# Shaping a minibinder against a surface layer protein

The target is a surface layer protein A domain-containing protein from Companilactobacillus, possibly just one domain of it.

Target sequence: MKNKTIITMIIAFLVMSFSSLQYNTVQAESVTGAGYLAEVSSNPGKLYNSSDEYIGKTLPYGSKWKVGKVLDVNGIQLFRVGYDEYLSSKDSYRYQLRPEVIEVEDPSGEVDVYNHNFVESTSLALKSDTYWYSDTVIYTSSGMPFVRVATGEYVPMYEVISQSFTESF

Starting binder: MDRDERERLLQDILQLLEIMLDGKNFSWRARLKFLEKIARRLRRVSSGNPSDFQNGRDENSDGIVIK

Structure prediction before any mutation:
Amino acid sequence: MKNKTIITMIIAFLVMSFSSLQYNTVQAESVTGAGYLAEVSSNPGKLYNSSDEYIGKTLPYGSKWKVGKVLDVNGIQLFRVGYDEYLSSKDSYRYQLRPEVIEVEDPSGEVDVYNHNFVESTSLALKSDTYWYSDTVIYTSSGMPFVRVATGEYVPMYEVISQSFTESF
Amino acid sequence: MDRDERERLLQDILQLLEIMLDGKNFSWRARLKFLEKIARRLRRVSSGNPSDFQNGRDENSDGIVIK
């Protein structure tokens, strides 16, 4: 009753706030709080300046870099990894270390599993309503979060129910 | 549905909404996935029955389904 009204108001407020975000502004990120990293997923990863211009430098495939800030340019995210040096979300993904216990849930009874390139597994899935330790969240080029459940295995965040986690950390 | 599960679902709804708002560049298909799951969680919260017996989700160590 009361929760239904509150939830409806929260959704309406958030939808209205979403409409006011017309440009992809750089999200405020705290170097001390965010812990974002980027991993190069192309061979090689090209570096760009803040104007999305290639600067003639590359970083190796699989290398991992601290992200200073994130810019959004025409739907592409740029991850600052050095002075005026940005990895593109076309060549990398950002991730965050986030240890927690999660539950995976889907009404079909199965939760699809993806690799770190966001390709769906054709051989296995997770059983719905099972519990997993996760230590990492990775993000698609559009910023959609996936939660790691094993080496090289990820599930979309919308399949995840976070546990009461004060106990598990 | 017990009280702790309800609270967990409400927190997950708020988290999904926050992620979707931060995801200015999500495709329309991705946005629909988030909205579908938010709606599903809201339905569970709104229709939750505290007297539903949830057989405890046991420790399912295999947790994996072969496709």

The binder has 67 residues, forming two helices, a long loop and a short strand. Its helices lie against the target's first helix and the region around target M144 and Y158, while its strand runs alongside target residues 123 to 127. All structures and binding effects here come from computation, and none is an experimental finding.

## D to I at position 12, V to H at position 65

What comes of changing both helix and strand? The pair is predicted to impair binding severely, leaving no reliable pose. Binder D12 normally hydrogen-bonds to the backbone of target S162, which isoleucine's side chain cannot do. Binder V65 rests against target E110 and K127, where histidine may fit differently.

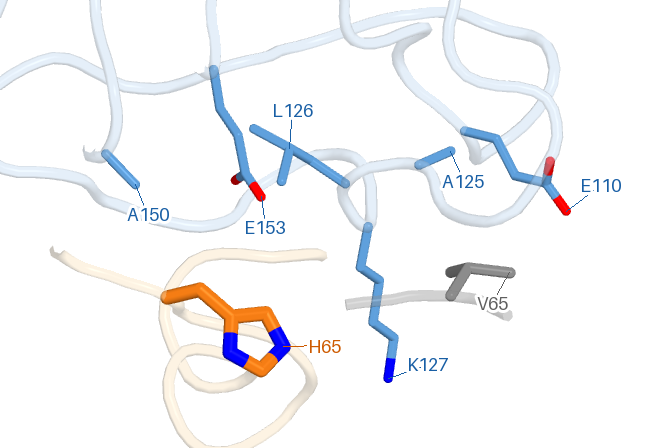
V to H at position 65 (old side chain gray, new orange), overlaid on the earlier pose near target E110 and K127 (blue). The close-ups each come from a single predicted structure, whose polar contacts are dashed; the description keeps to bonds found in a majority of the models.

## F to G at position 53, D to R at position 58

How does the long loop take these changes? Together they are predicted to improve binding. Neither original residue holds a steady target contact, and afterward R58 only grazes target Y131, so contacts do not explain the gain. This variant becomes the running best.

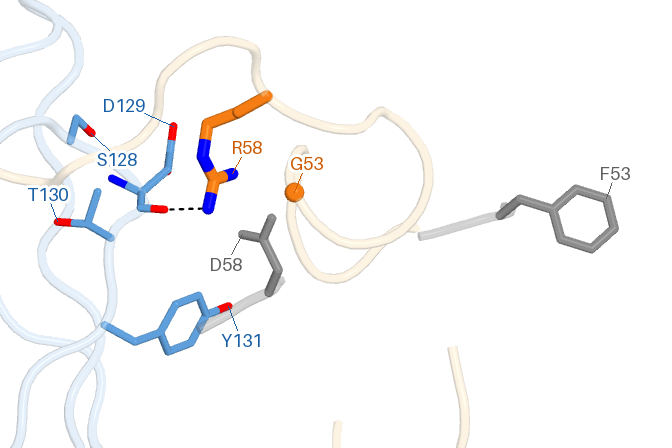
F to G at position 53 and D to R at position 58 near target D129 and Y131, with the old binder overlaid.

## R to S at position 57, V to I at position 65

What about a smaller loop residue and a larger strand residue? They are predicted to be helpful, and both carry forward. Binder I65 keeps valine's contacts and adds target L126, plausibly through its extra carbon. S57 merely brushes target W132, but nearby binder Q54 gains backbone hydrogen bonds to target D129 and Y131.

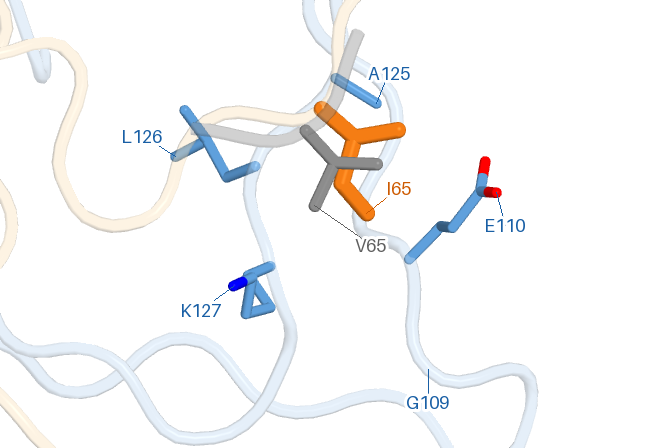
V to I at position 65, beside target E110, A125, L126 and K127.

## L to V at position 17, I to M at position 64

Do these hydrophobic swaps matter? The variant is predicted to be harmful. Binder L17 touches target F13 and L14, whereas the shorter valine reaches neither steadily. Binder M64 meets target W132 just as isoleucine does.

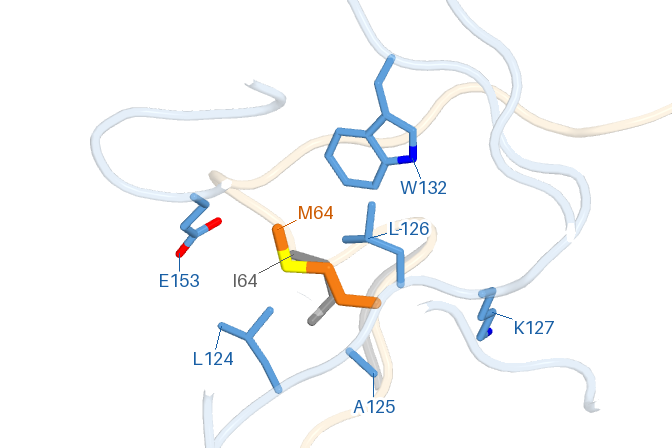
I to M at position 64, near target W132.

## R to S at position 6, K to W at position 33

What happens when these helical positions lose their charges? Predicted binding is sharply impaired, with no dependable placement. In the running best, binder R6 touches target N3 and K33 lies along target Y158. Serine may be too short or tryptophan too bulky.

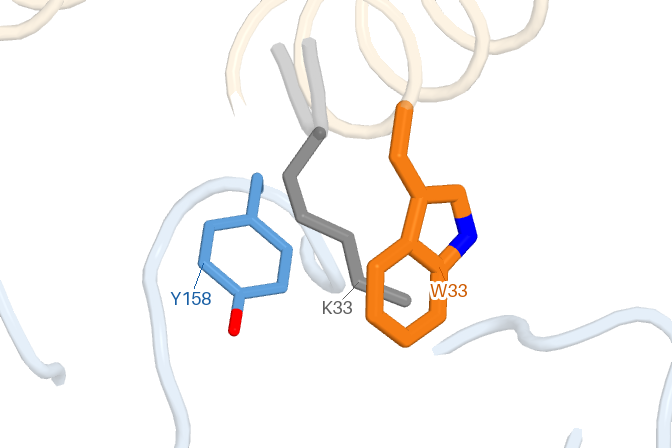
K to W at position 33, beside target Y158.

## K to E at position 37, I to V at position 38

How does the second helix handle a charge reversal and a trim? These changes are predicted to be very harmful, and the pose becomes uncertain. Binder K37 forms salt bridges with target D106 and E159, which would probably repel glutamate. Shortening I38 could also loosen its contact with target L14.

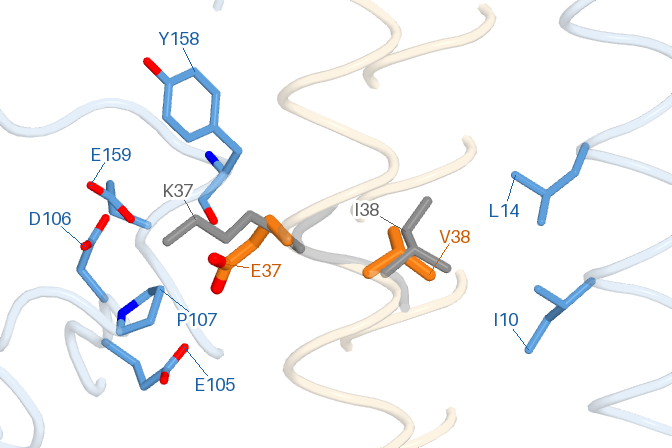
K to E at position 37 and I to V at position 38, overlaid on the earlier pose near target L14, D106 and E159.

## F to I at position 26, I to W at position 66

What if one aromatic ring goes and another arrives? A large impairment of binding is predicted. Binder F26 spans target S142, G143 and M144, but isoleucine retains only M144, suggesting that a broad ring suits this patch. Binder W66 picks up target L124, while binder L9 and L42 lose hydrophobic contacts.

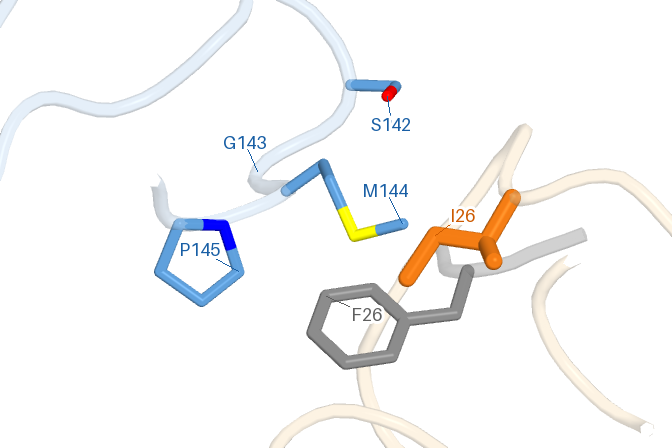
F to I at position 26, near target S142, G143 and M144.

## R to S at position 8, Q to I at position 15

How does the first helix respond to serine and isoleucine? The pair is predicted to impair binding greatly. Binder R8 hydrogen-bonds to target Q163, and Q15 to target R98. Both bonds disappear: serine finds no steady partner, and isoleucine only skims Q163.

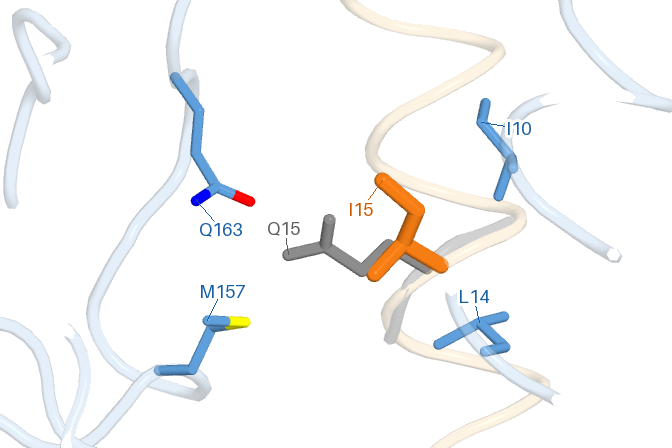
Q to I at position 15 near target M157 and Q163, with the old binder overlaid.

## Q to E at position 15, N to L at position 55

What do an acid and a leucine bring? They are predicted to be harmless but no improvement, so neither is kept. Binder E15 turns the hydrogen bond with target R98 into a salt bridge, and L55 sits more fully against target Y131. Added contacts need not add predicted affinity.

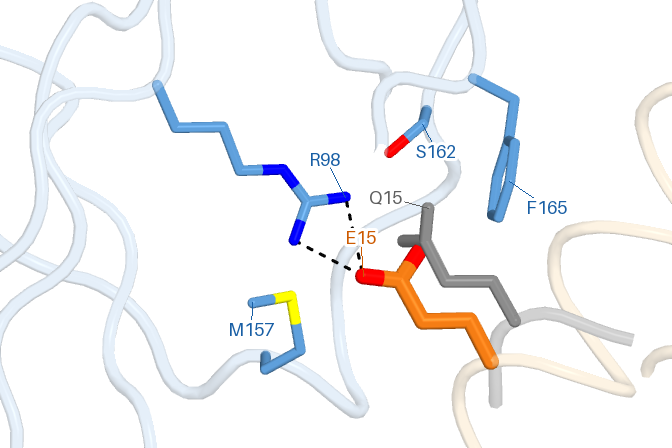
Q to E at position 15, near target R98.

## F to Q at position 26, K to Q at position 37

How does glutamine fare at these sites? It is predicted to be strongly harmful as a double change. Binder Q26 only grazes target S142, giving up the ring's other contacts. Binder Q37 still touches target Y158 and hydrogen-bonds to E159, but a neutral amide cannot make lysine's salt bridges.

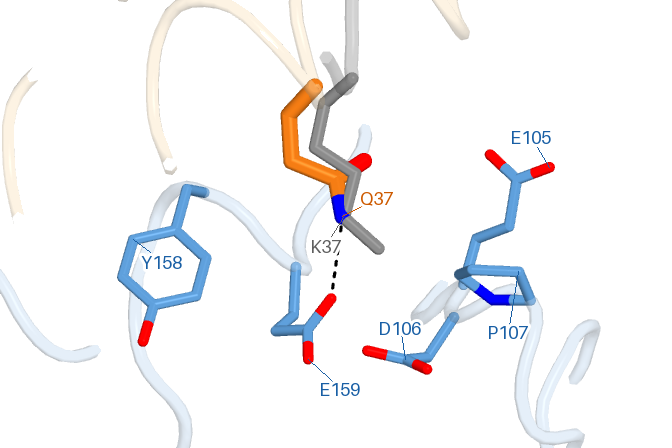
K to Q at position 37, near target D106, Y158 and E159.

## R to K at position 40, G to R at position 56

What follows from moving an arginine from helix to loop? Binding is predicted to be badly impaired, with no trustworthy pose. Binder R40 pairs with target E105 and touches P107; lysine preserves its charge but not its shape. Binder G56 bonds backbone to backbone with target Y131, perhaps leaving little room for a side chain.

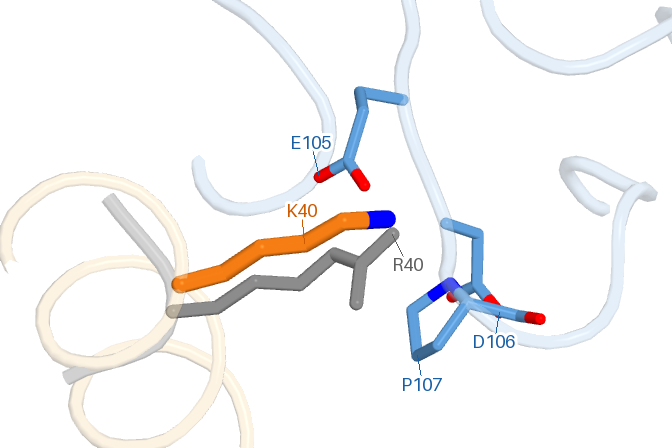
R to K at position 40, overlaid on the earlier pose near target E105 and P107.

## I to F at position 13, Q to N at position 54

What about a larger hydrophobe and a shorter amide? The combination is predicted to be very harmful and cannot be placed reliably. Binder I13 meets target I10, where a ring may crowd the helices. Binder Q54 bonds to target D129 and Y131 through its backbone, so any asparagine effect may be indirect.

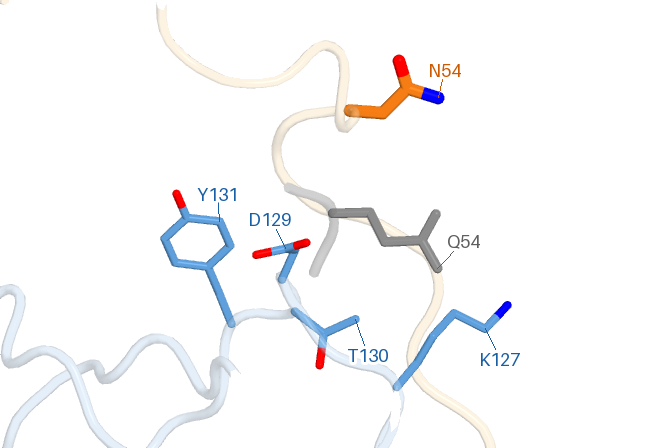
Q to N at position 54, overlaid on the earlier pose near target D129 and Y131.

## F to Y at position 34, I to M at position 64

How does methionine do with a different partner change? This variant is predicted to be harmless, and the running best stands. Binder Y34 keeps phenylalanine's contacts with target M144 and Y158, and M64 keeps target W132. That points to valine at 17 as the likelier cause of the earlier loss, without proving it.

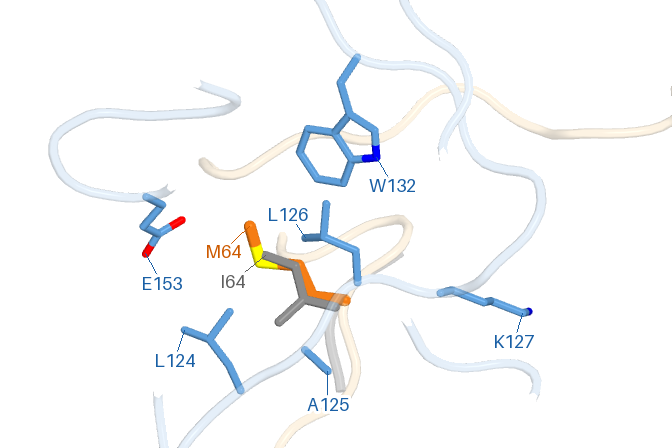
I to M at position 64, beside target L126 and W132.

## R to L at position 8, G to E at position 53

What do leucine in the helix and glutamate in the loop do? They are predicted to impair binding heavily. Binder L8 cannot hydrogen-bond to target Q163 and scarcely reaches it. With E53 replacing glycine, neighboring Q54 loses its backbone bond to target D129, possibly because the loop shifts.

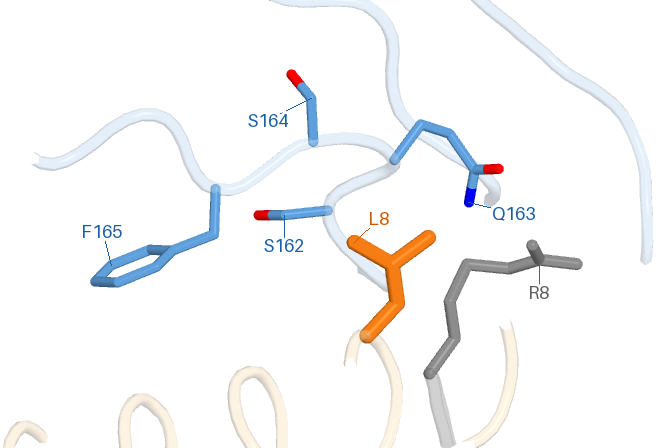
R to L at position 8, near target Q163 and F165.

## Q to V at position 54, K to E at position 67

How do loop and tail respond together? The changes are predicted to be severely harmful, leaving the pose unresolved. Binder K67 forms salt bridges with target D112 and E120, so glutamate would likely face repulsion. Branched valine might also disturb position 54's backbone bonds.

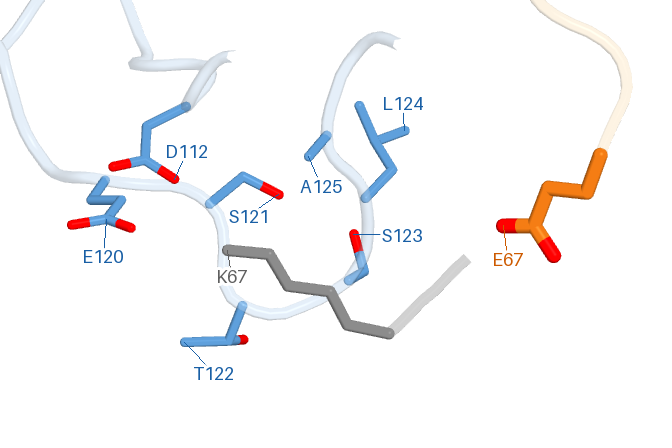
K to E at position 67, overlaid on the earlier pose near target D112 and E120.

## R to L at position 8, Q to D at position 15

What if leucine comes with aspartate instead? This pair is predicted to impair binding, though less than leucine with E53. Binder L8 rests against target Q163 without arginine's hydrogen bond. Binder D15 has no steady contact, perhaps being too short to reach target R98 as glutamine and glutamate do.

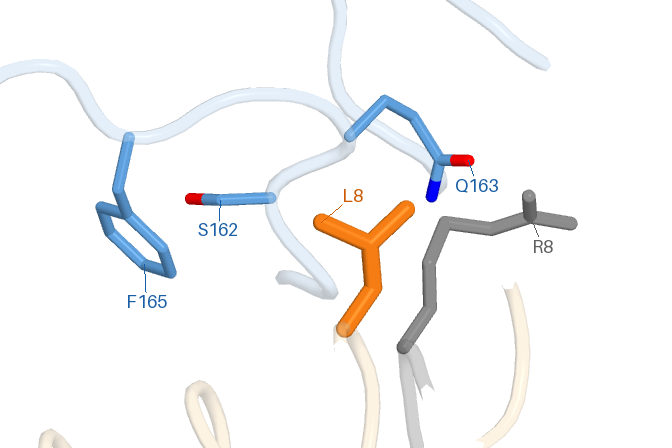
R to L at position 8, beside target S162, Q163 and F165.

## R to N at position 8, Q to Y at position 15

How do an amide and an aromatic ring fare here? They are predicted to improve binding, giving a new running best. Binder N8 hydrogen-bonds to the backbone of target S162 and F165 and touches Q163 and T166. Y15 trades the bond with target R98 for contact with M157 and F165. Binder Q11 and D12 also meet F165, suggesting that the helix cradles this ring, though neither change is tested alone.

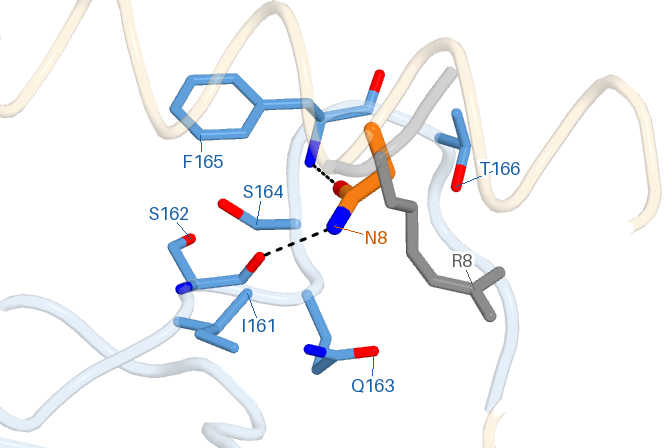
R to N at position 8, near target S162, Q163, F165 and T166.

## K to Y at position 37, R to E at position 44

What do a ring and an acid do in the second helix? They are predicted to be highly harmful, and no credible pose emerges. Tyrosine cannot replace binder K37's salt bridges to target D106 and E159. Binder R44 pairs with target E103, which would probably repel glutamate.

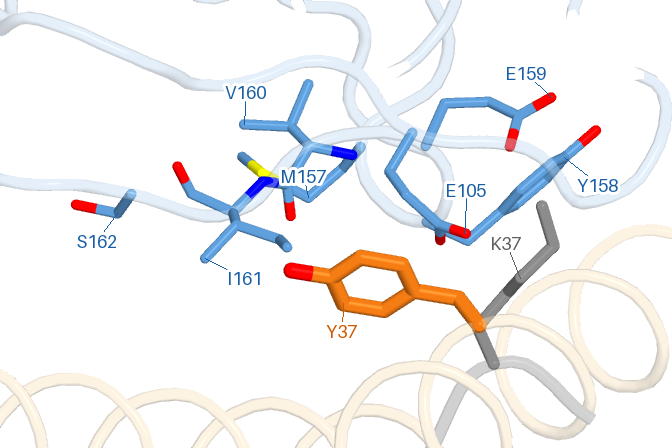
K to Y at position 37, overlaid on the earlier pose near target Y158 and E159.

## What this target wants from a binder

The best design carries N8, Y15, G53, S57, R58 and I65. It is predicted to bind far better than the start, with a confidently modelled interface.

Final binder: MDRDERENLLQDILYLLEIMLDGKNFSWRARLKFLEKIARRLRRVSSGNPSDGQNGSRENSDGIIIK

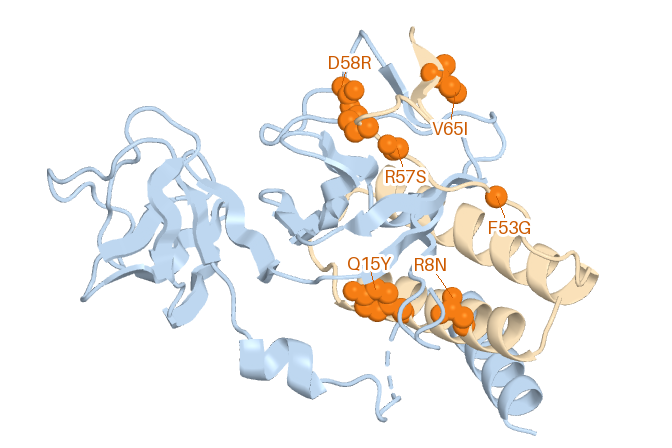
The final complex, with the target pale blue, the binder pale orange and side chains changed from the start as orange spheres.

Because changes come in pairs, individual preferences remain inferences. The predictions favor positive residues facing the target's acids: binder K37 at D106 and E159, R40 at E105, R44 at E103, and K67 at D112 and E120. In the final model, binder R58 also pairs with target E153.

They also favor well-fitted hydrophobic side chains: binder I13 and L17 against the target's first helix, F26 over target G143 and M144, and I65 beside target L126. Position 34 appears to accept phenylalanine or tyrosine, and 64 isoleucine or methionine. Near the target's C-terminus, the favored combination is hydrogen-bonding N8 and D12 with aromatic Y15, all around target F165.

Finally, the predictions favor preserving the backbone bonds of the binder's loop and strand, keeping G53, Q54 and G56. They argue against removing or reversing positive charges at the acidic patches, losing the ring at 26, shortening 17, or putting leucine at 8.